User: The target is a plasmid stabilization protein from Methylomonas.

Target sequence: MVIWTPRARTDLKAIHDYIAQDSPLTAKRIIRELIQKTDSLLVSPYLGKKVPEFEQQELREIGVHSWRIIYQIKFNQAYVVTVVHKRRDFKNSDLSIDQ

Starting nanobody, numbered sequentially along the chain, as is the target: EVQLLESGGGEVQPGGSLRLSCAASGFTVSTASMSWYRQAPGKQREWVSTILSDGSIYYAESVKGRFTISRDNAKNTLYLQMSSLRAEDTAVYYCAARIWWIDFDNFNLDLNNVYWGQGTLVTVKP

Here is the predicted structure of the unmutated complex.
């Protein structure tokens, strides 16, 4: 199972609303693609690469276009923690799983 | 209403071939993650193969090179082409779909829906 946390769901809404200002159809397509990419984690939650910024939290990522889908493995399941732009640095305060 | 209906099971000799079909209704197969599972008598259900909405394909090691998953978007149908069948492939084969229901007007995301067919029996004779 792939679990989308409240923070990750909020990130999806923010991404959608930003893109929809220019193209509502593109916004819907991008949201669907982000969600669909996480289905690879049903096959194996270890498919994503480790996130170097937060080694101690054992975070992993998969990419879709310019977005990073950041997740953690708990109980052999993928928990999507946040979705961030490739050019954005993020902090521990952006993660709901530890703090 | 989401429905999955498997067909194409039957009896076959070792080394033989079968093609399983899963007719889907209530959603479009190209928008879902579609999988095959199987359950041998007295065993736990095991994963066989998955095709993701982006076309990425994965196989369990035990079937890799012998089974091919595919879909026909025009017929809204998932397939499993099985060849070089062995006695250990005897099982009830299940189609499964993971579907996301998204209400963009209210931004309501229902992301953990898995639907199962009733299964089709494949018997590989000794």
């Amino acid at each position: 199972m792939v679990i989308w946390t409240p923070r990750a769901r909020t990130d999806l809404k923010a991404i959608h609303d930003y893109i929809a200002q220019d193209s509502p159809l593109t916004a819907k397509r991008i949201i669907r693609e982000l969600i669909q990419k996480t289905d690879s984690l049903l096959v194996s939650p270890y498919l994503g690469k480790k996130v170097p910024e937060f080694e101690q939290q054992e975070l992993r990522e998969i990419g879709v276009h310019s977005w990073r889908i950041i997740y953690q493995i708990k109980f052999n399941q993928a928990y999507v923690v946040t979705v961030v732009h490739k050019r954005r640095d993020f902090k521990n305060s952006d993660l709901s799983i530890d703090q | 209403e989401v429905q999955l209906l498997e067909s194409g099971g039957g009896e076959v000799q070792p080394g033989g071939s079968l093609r399983l079909s899963c007719a889907a209704s209530g959603f479009t197969v190209s928008t879902a993650s579609m999988s095959w599972y199987r359950q041998a008598p007295g065993k736990q259900r095991e994963w066989v193969s998955t095709i993701l909405s982006d076309g990425s394909i994965y196989y369990a090691e035990s079937v890799k090179g012998r089974f091919t998953i595919s879909r026909d978007n025009a017929k809204n149908t998932l397939y499993l082409q099985m060849s070089s069948l062995r006695a250990e492939d005897t099982a009830v084969y299940y189609c499964a779909a993971r579907i996301w229901w998204i209400d963009f007007d209210n931004f309501n995301l229902d992301l953990n829906n898995v639907y199962w067919g009733q299964g089709t029996l494949v018997t590989v004779k000794p």

All structures and binding outcomes here are computed predictions, not measurements.

The first trial is T50A + L109R. Binder Thr50 rests against target Val43, and binder Leu109 makes a backbone hydrogen bond to target Arg9. What happens?

Advisor: Predicted binding is weaker, so the starting design stays. Neither new residue keeps a steady contact. Alanine is probably too short to reach Val43, and arginine may be repelled by Arg9.

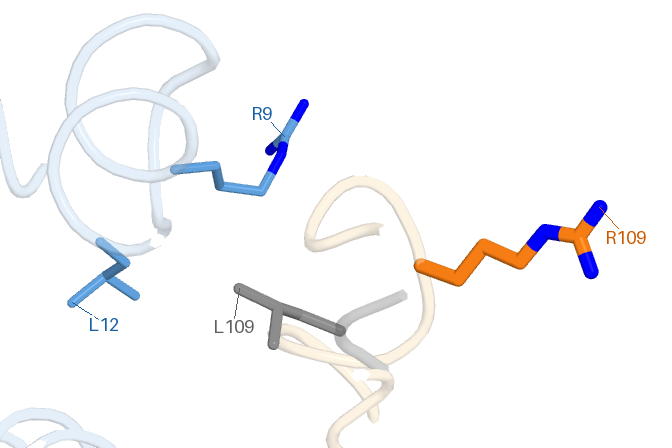
L109R beside target Arg9 and Leu12, with the old side chain gray, the new one orange and target residues blue. Only one of the repeated predictions is pictured each time, with dashes for its possible hydrogen bonds; the text follows the consensus of the predictions, so the two can differ.

User: What about L52H + L109E? Binder Leu52 lies against target Asp39 and Ser40, and Leu109 has its bond to target Arg9.

Advisor: The modelled interaction gets much weaker. The binder shifts, its His52 meets target Gln36 and Asp39, and its Glu109 finds no steady partner. Since neither charge holds a contact at 109, that site may prefer a nonpolar side chain.

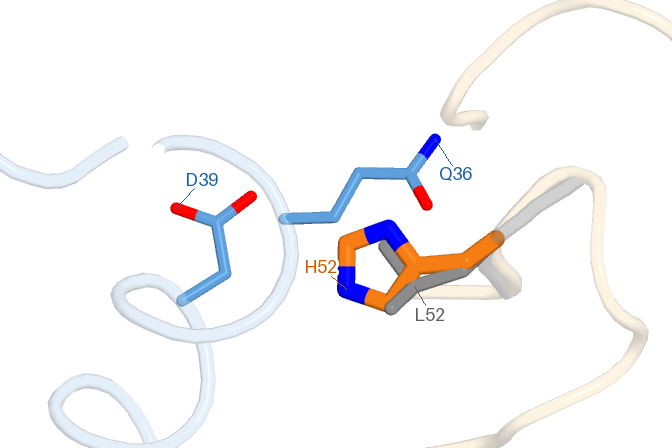
L52H near target Gln36 and Asp39, with the old binder laid onto the new pose.

User: Next is W100H + L111Q, in CDR3. Trp100 touches target Ile35, Gln36 and Asp39, while Leu111 touches target Trp4 and Ile35.

Advisor: This pair is predicted to bind better and becomes the best design so far. Binder His100 keeps tryptophan's neighbours and adds a hydrogen bond to Asp39, while binder Asp54 gains a salt bridge with target Lys37. These gains may outweigh the lost packing at 111 and the lost salt bridge between binder Arg98 and Asp39.

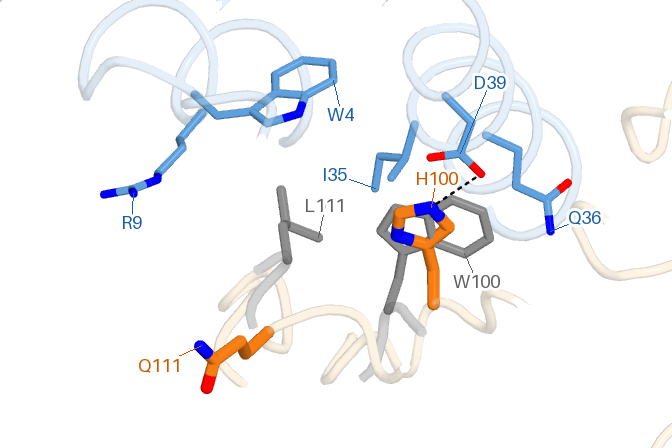
W100H + L111Q with target Trp4, Arg9, Ile35, Gln36 and Asp39.

User: And T50L + Q111L on that design? Binder Thr50 now only grazes target Val43, and Gln111 has no stable contact.

Advisor: The modelled interaction gets stronger, and both mutations are carried forward. Leu50 packs against target Val43, and the restored Leu111 regains target Trp4 and Ile35. Both leucines plausibly cover nonpolar surface better than the polar residues they replace.

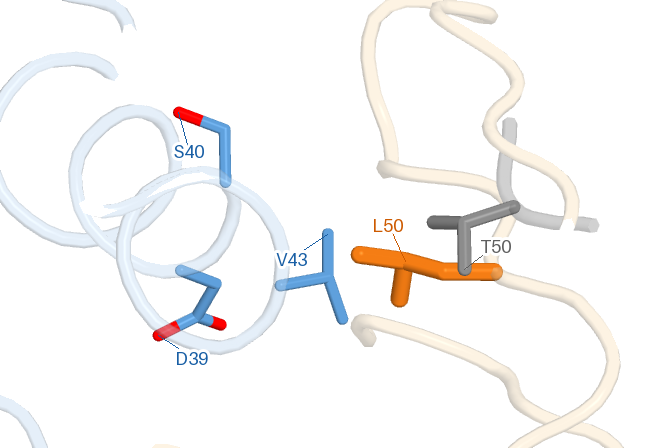
T50L beside target Asp39, Ser40 and Val43.

User: How does S53E + L111V fare? Binder Ser53 brushes target Gln36, and Leu111 spans target Trp4 and Ile35.

Advisor: It is predicted to be very damaging. Glu53 makes a backbone hydrogen bond to Gln36, but Val111 keeps only Ile35. Valine seems too short to span the patch, and glutamate may sit uneasily near target Asp39.

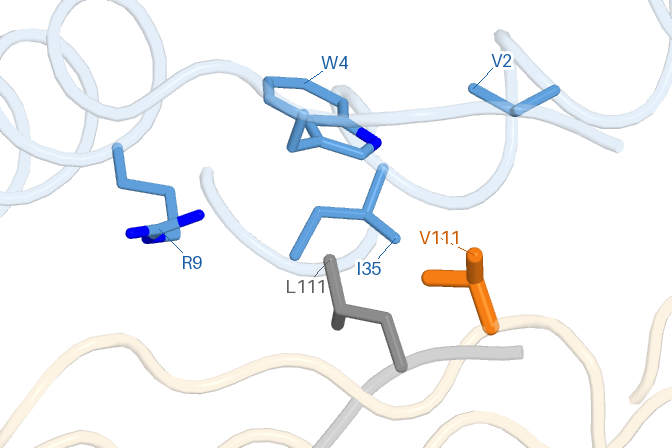
L111V among target Val2, Trp4, Arg9 and Ile35.

User: What of W101R + F104W? Binder Trp101 has no steady contact, while Phe104 sits against target His16, Lys28, Ile31 and Arg32.

Advisor: The pair is predicted to be tolerated, with no gain, so it is not kept. Trp104 touches the same residues as phenylalanine, and Arg101 stays unengaged. The patch apparently has room for a larger aromatic ring.

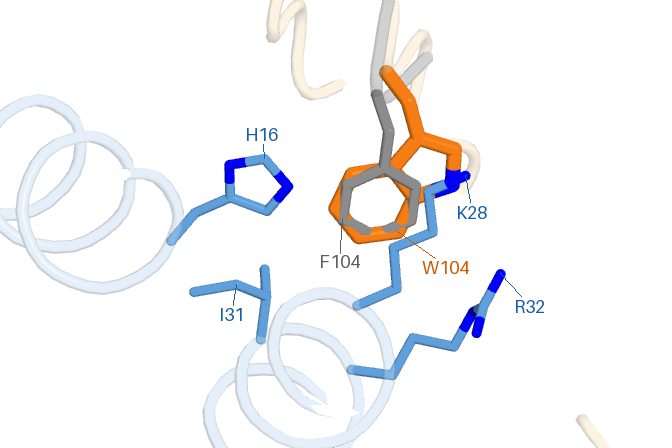
F104W against target His16, Lys28, Ile31 and Arg32.

User: Then F104I + L111H, replacing that same phenylalanine and the leucine on target Trp4 and Ile35?

Advisor: Predicted binding is about the same, and the best design so far stands. Ile104 touches target Lys13 and His16, while His111 holds no contact. New hydrogen bonds from binder Ser53 and Ser56 to target Gln36 and Lys37 may offset the lost packing.

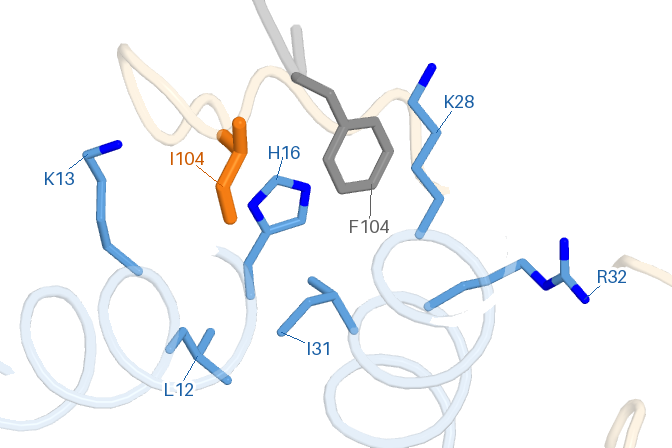
F104I with target Leu12, Lys13, His16, Lys28, Ile31 and Arg32.

User: Consider S33T + L109K. Ser33, in CDR1, hydrogen-bonds to target Gln36 and Asp39. Binder Leu109 both leans on and bonds to target Arg9.

Advisor: This design is predicted to bind far worse. Thr33 keeps Asp39 but not Gln36, and Lys109 loses Arg9 altogether. A positive charge beside that arginine is a likely cost, although this trial cannot separate the two mutations.

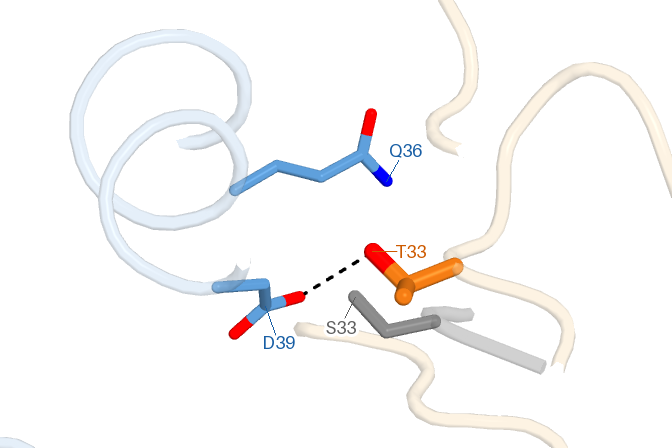
S33T beside target Gln36 and Asp39.

User: What does S33I + S53N do? Binder Ser33 bonds to target Gln36 and Asp39, and Ser53 just reaches Gln36.

Advisor: The modelled interaction is essentially unchanged, so neither is adopted. Ile33 rests on Asp39 without a hydrogen bond, while Asn53 supplies one and touches Gln36. One position may be making up for the other.

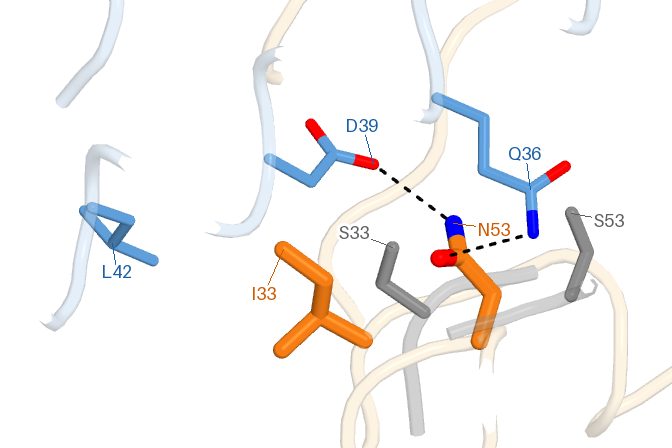
S33I + S53N near target Gln36, Asp39 and Leu42.

User: And H100W + V114I? Binder His100 contacts target Ile35 and hydrogen-bonds to Asp39. Binder Val114 has no regular partner.

Advisor: Predicted binding is weaker. Trp100 keeps those contacts and adds target Gln36, Ile114 stays unengaged, and binder Asn112 loses its bond to the backbone of target Val2. The contacts do not clearly explain the result, though the smaller histidine may fit more easily.

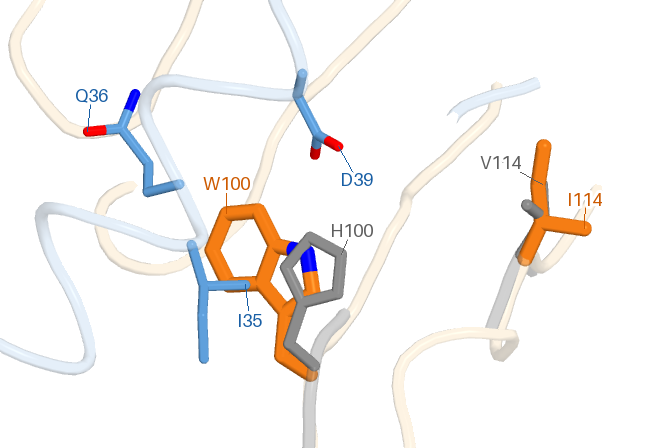
H100W + V114I with target Ile35, Gln36 and Asp39.

User: Next comes S33T + R98L. Binder Ser33 bonds to target Gln36 and Asp39, and Arg98 lies along target Asp39 and Leu42.

Advisor: The combination is predicted to be advantageous and becomes the best design so far. Thr33 hydrogen-bonds to Asp39, Leu98 packs against it, and binder Leu111 and Asn112 gain contacts with target Arg9 and Met1. Arg98 was no longer forming a salt bridge, so leucine may offer packing without the cost of burying a charge. Thr33's presence here also points to L109K as the earlier problem.

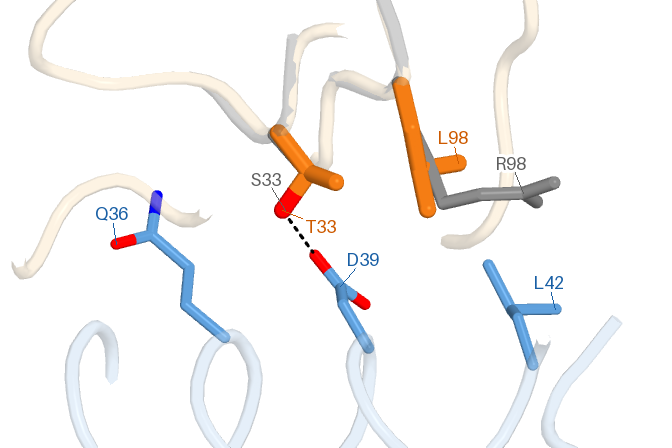
S33T + R98L beside target Gln36, Asp39 and Leu42.

User: From there, what about Y58N + F104R? Binder Tyr58 covers target Ser40 and Val43, and Phe104 covers target His16, Lys28, Ile31 and Arg32.

Advisor: The modelled interaction gets weaker. Asn58 retains only Val43, Arg104 has no lasting contact, and packing around target Asp39 loosens. Arginine is probably a poor match for a patch bordered by positive side chains.

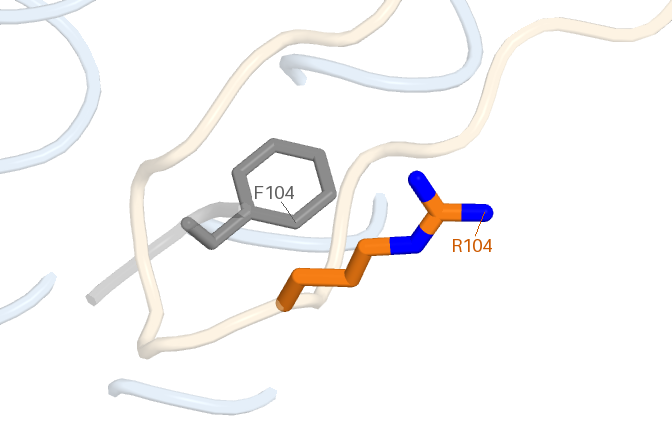
F104R with the old binder laid onto the new pose and no target residue close enough to draw.

User: How about H100W + F104W? Binder His100 holds target Ile35 and Asp39, and Phe104 occupies the patch around target Ile31.

Advisor: Predicted binding is much weaker. Trp104 keeps the patch and Trp100 still bonds to Asp39, but binder Ile102 loses target Ile35 and binder Tyr58 loses target Val43. Since Trp104 was tolerated earlier, suspicion falls on Trp100, or on two bulky rings crowding one loop.

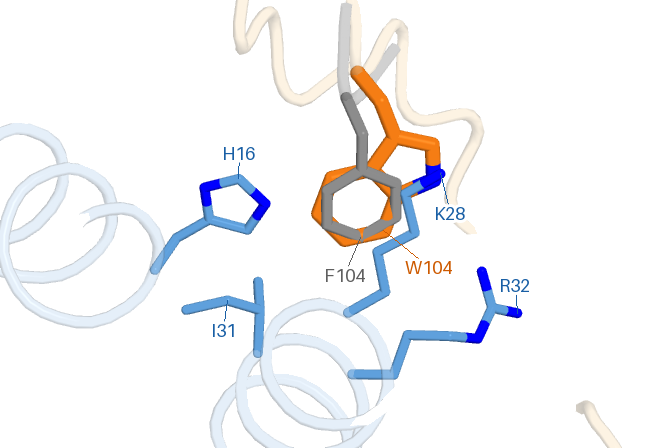
F104W among target His16, Lys28, Ile31 and Arg32.

User: What happens with L50F + S53L, in CDR2? Leu50 touches target Val43, and Ser53 now hydrogen-bonds to target Gln36.

Advisor: The pair is predicted to be damaging. Phe50 still meets Val43, Leu53 touches Gln36 without the bond, and binder His100 loses its packing on target Asp39. The missing hydrogen bond or the added bulk could be responsible.

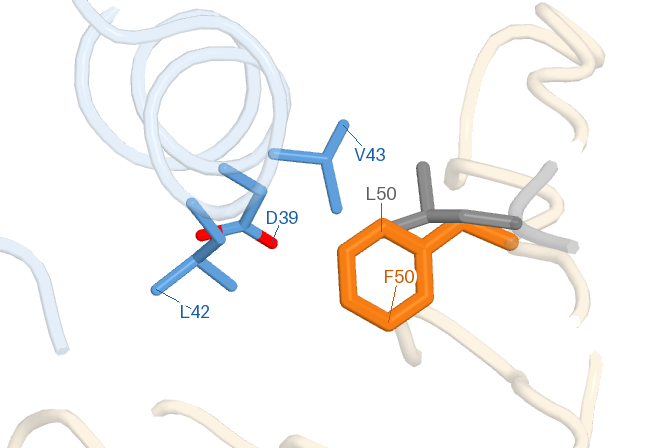
L50F near target Asp39, Leu42 and Val43.

User: And F104L + L109T? Binder Phe104 sits on target His16, Lys28, Ile31 and Arg32, while Leu109 packs against target Arg9 and bonds to it.

Advisor: It is predicted to bind much worse. Leu104 loses Ile31 and Arg32. Thr109 keeps the backbone bond and trades packing for another hydrogen bond to Arg9. That polar gain apparently cannot replace the lost nonpolar contact.

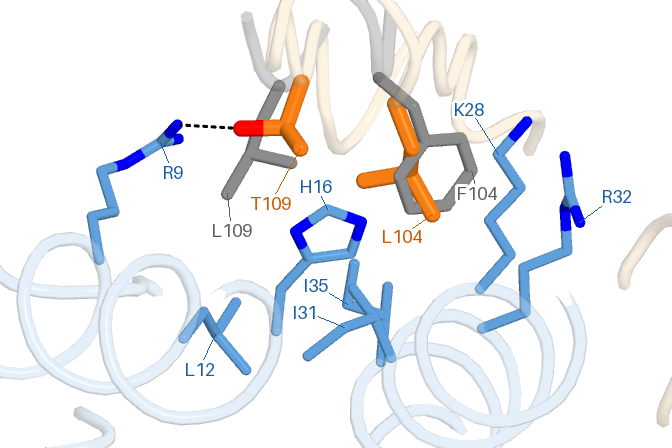
F104L + L109T with target residues including Arg9, His16, Lys28, Ile31 and Arg32.

User: What about L52Y + L111V? Binder Leu52 rests on target Asp39 and Ser40, and Leu111 on target Trp4, Arg9 and Ile35.

Advisor: Predicted binding is weaker. Tyr52 keeps its neighbours and adds hydrogen bonds to their backbone, but Val111 again reaches only Ile35. The shortened side chain is the likelier cost, as both trials with Val111 lose Trp4 and fare worse.

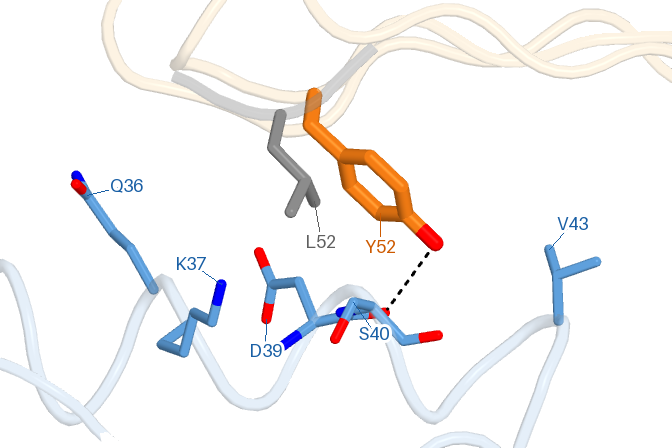
L52Y beside target Gln36, Lys37, Asp39, Ser40 and Val43.

User: How does S53T + L111Y compare? Binder Ser53 bonds to target Gln36, and Leu111 touches target Trp4, Arg9 and Ile35.

Advisor: Here the modelled interaction gets weaker. Thr53 preserves the bond. Tyr111 touches Trp4 and Arg9 and bonds to Trp4's backbone, but leaves Ile35, while binder Leu109 loses Arg9. The larger ring may displace that stretch of the loop.

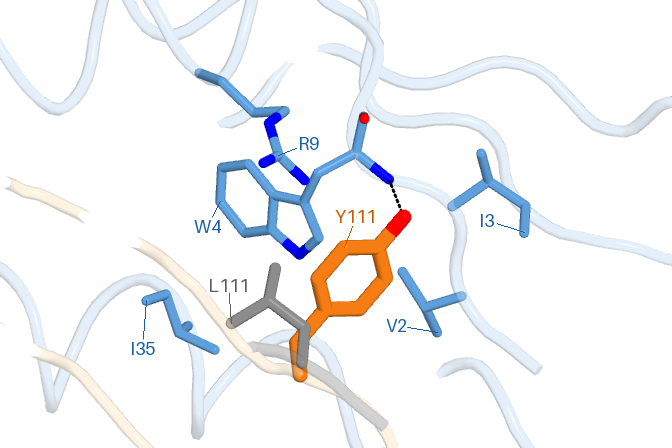
L111Y among target Val2, Ile3, Trp4, Arg9 and Ile35.

User: Consider F104R + N112D. Binder Phe104 covers the patch around target Ile31, and Asn112 touches target Met1 and bonds to the backbone of Val2.

Advisor: These mutations are predicted to be severely damaging. Arg104 only skims target Lys28, Asp112 keeps Met1 but loses the bond, and binder Leu109 lets go of target Arg9. Charge repulsion at 104 is again plausible, and aspartate cannot donate a side-chain hydrogen bond as asparagine can.

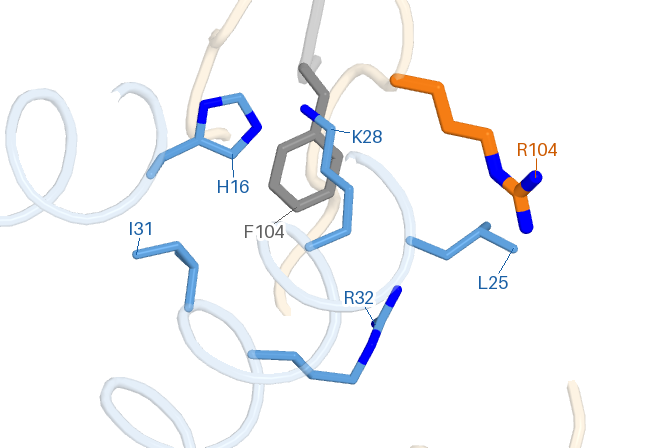
F104R near target His16, Leu25, Lys28, Ile31 and Arg32.

User: And L98R + V114F? Binder Leu98 lies against target Asp39, while Val114 has no steady contact.

Advisor: This design is predicted to bind worse and is not kept. Arg98 forms a salt bridge with Asp39, and both new residues reach target Leu42. However, binder Tyr58 loses target Val43 and binder Leu111 loses target Arg9, so the local gains may come at the expense of the wider fit.

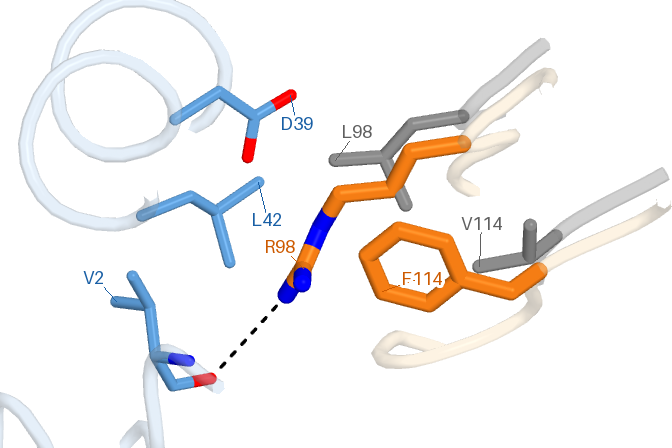
L98R + V114F with target Val2, Asp39 and Leu42.

User: Which design is best overall?

Advisor: It carries S33T + T50L + R98L + W100H. Its predicted binding is far stronger than the starting design's, and its interface is modelled with confidence.

Final sequence: EVQLLESGGGEVQPGGSLRLSCAASGFTVSTATMSWYRQAPGKQREWVSLILSDGSIYYAESVKGRFTISRDNAKNTLYLQMSSLRAEDTAVYYCAALIHWIDFDNFNLDLNNVYWGQGTLVTVKP

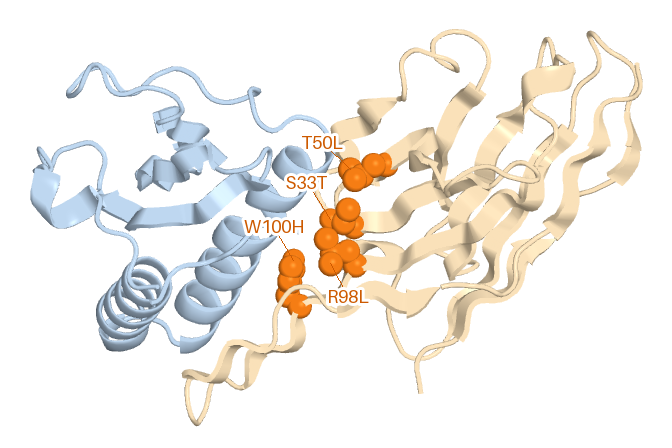
The whole final complex, with the target pale blue, the binder pale orange and side chains that differ from the start as orange spheres.

User: What does this target want from a binder?

Advisor: The predictions favor a largely nonpolar CDR3 lying across the target's helices. Binder Phe104 and Phe107 cover the area around target His16 and Ile31, Ile102 meets target Ile35, Leu109 holds target Arg9, and Leu111 spans target Trp4 and Ile35. An aromatic ring at 104 and leucine at 111 preserve this packing best, though some alternatives are tolerated in combination.

Around target Asp39, they favor compact hydrogen-bonding residues, Thr33 and His100, beside an uncharged Leu98. In CDR2, Leu50, Leu52 and Tyr58 cover target Ser40 and Val43, while Ser53 and Asp54 make polar links to target Gln36 and Lys37.

They disfavor arginine at binder position 104, charged or polar residues at 109, valine or tyrosine at 111, and tryptophan at 100. Because the mutations come in pairs, each preference is an inference. Across these models, an extra hydrogen bond or salt bridge often fails to pay for packing lost elsewhere.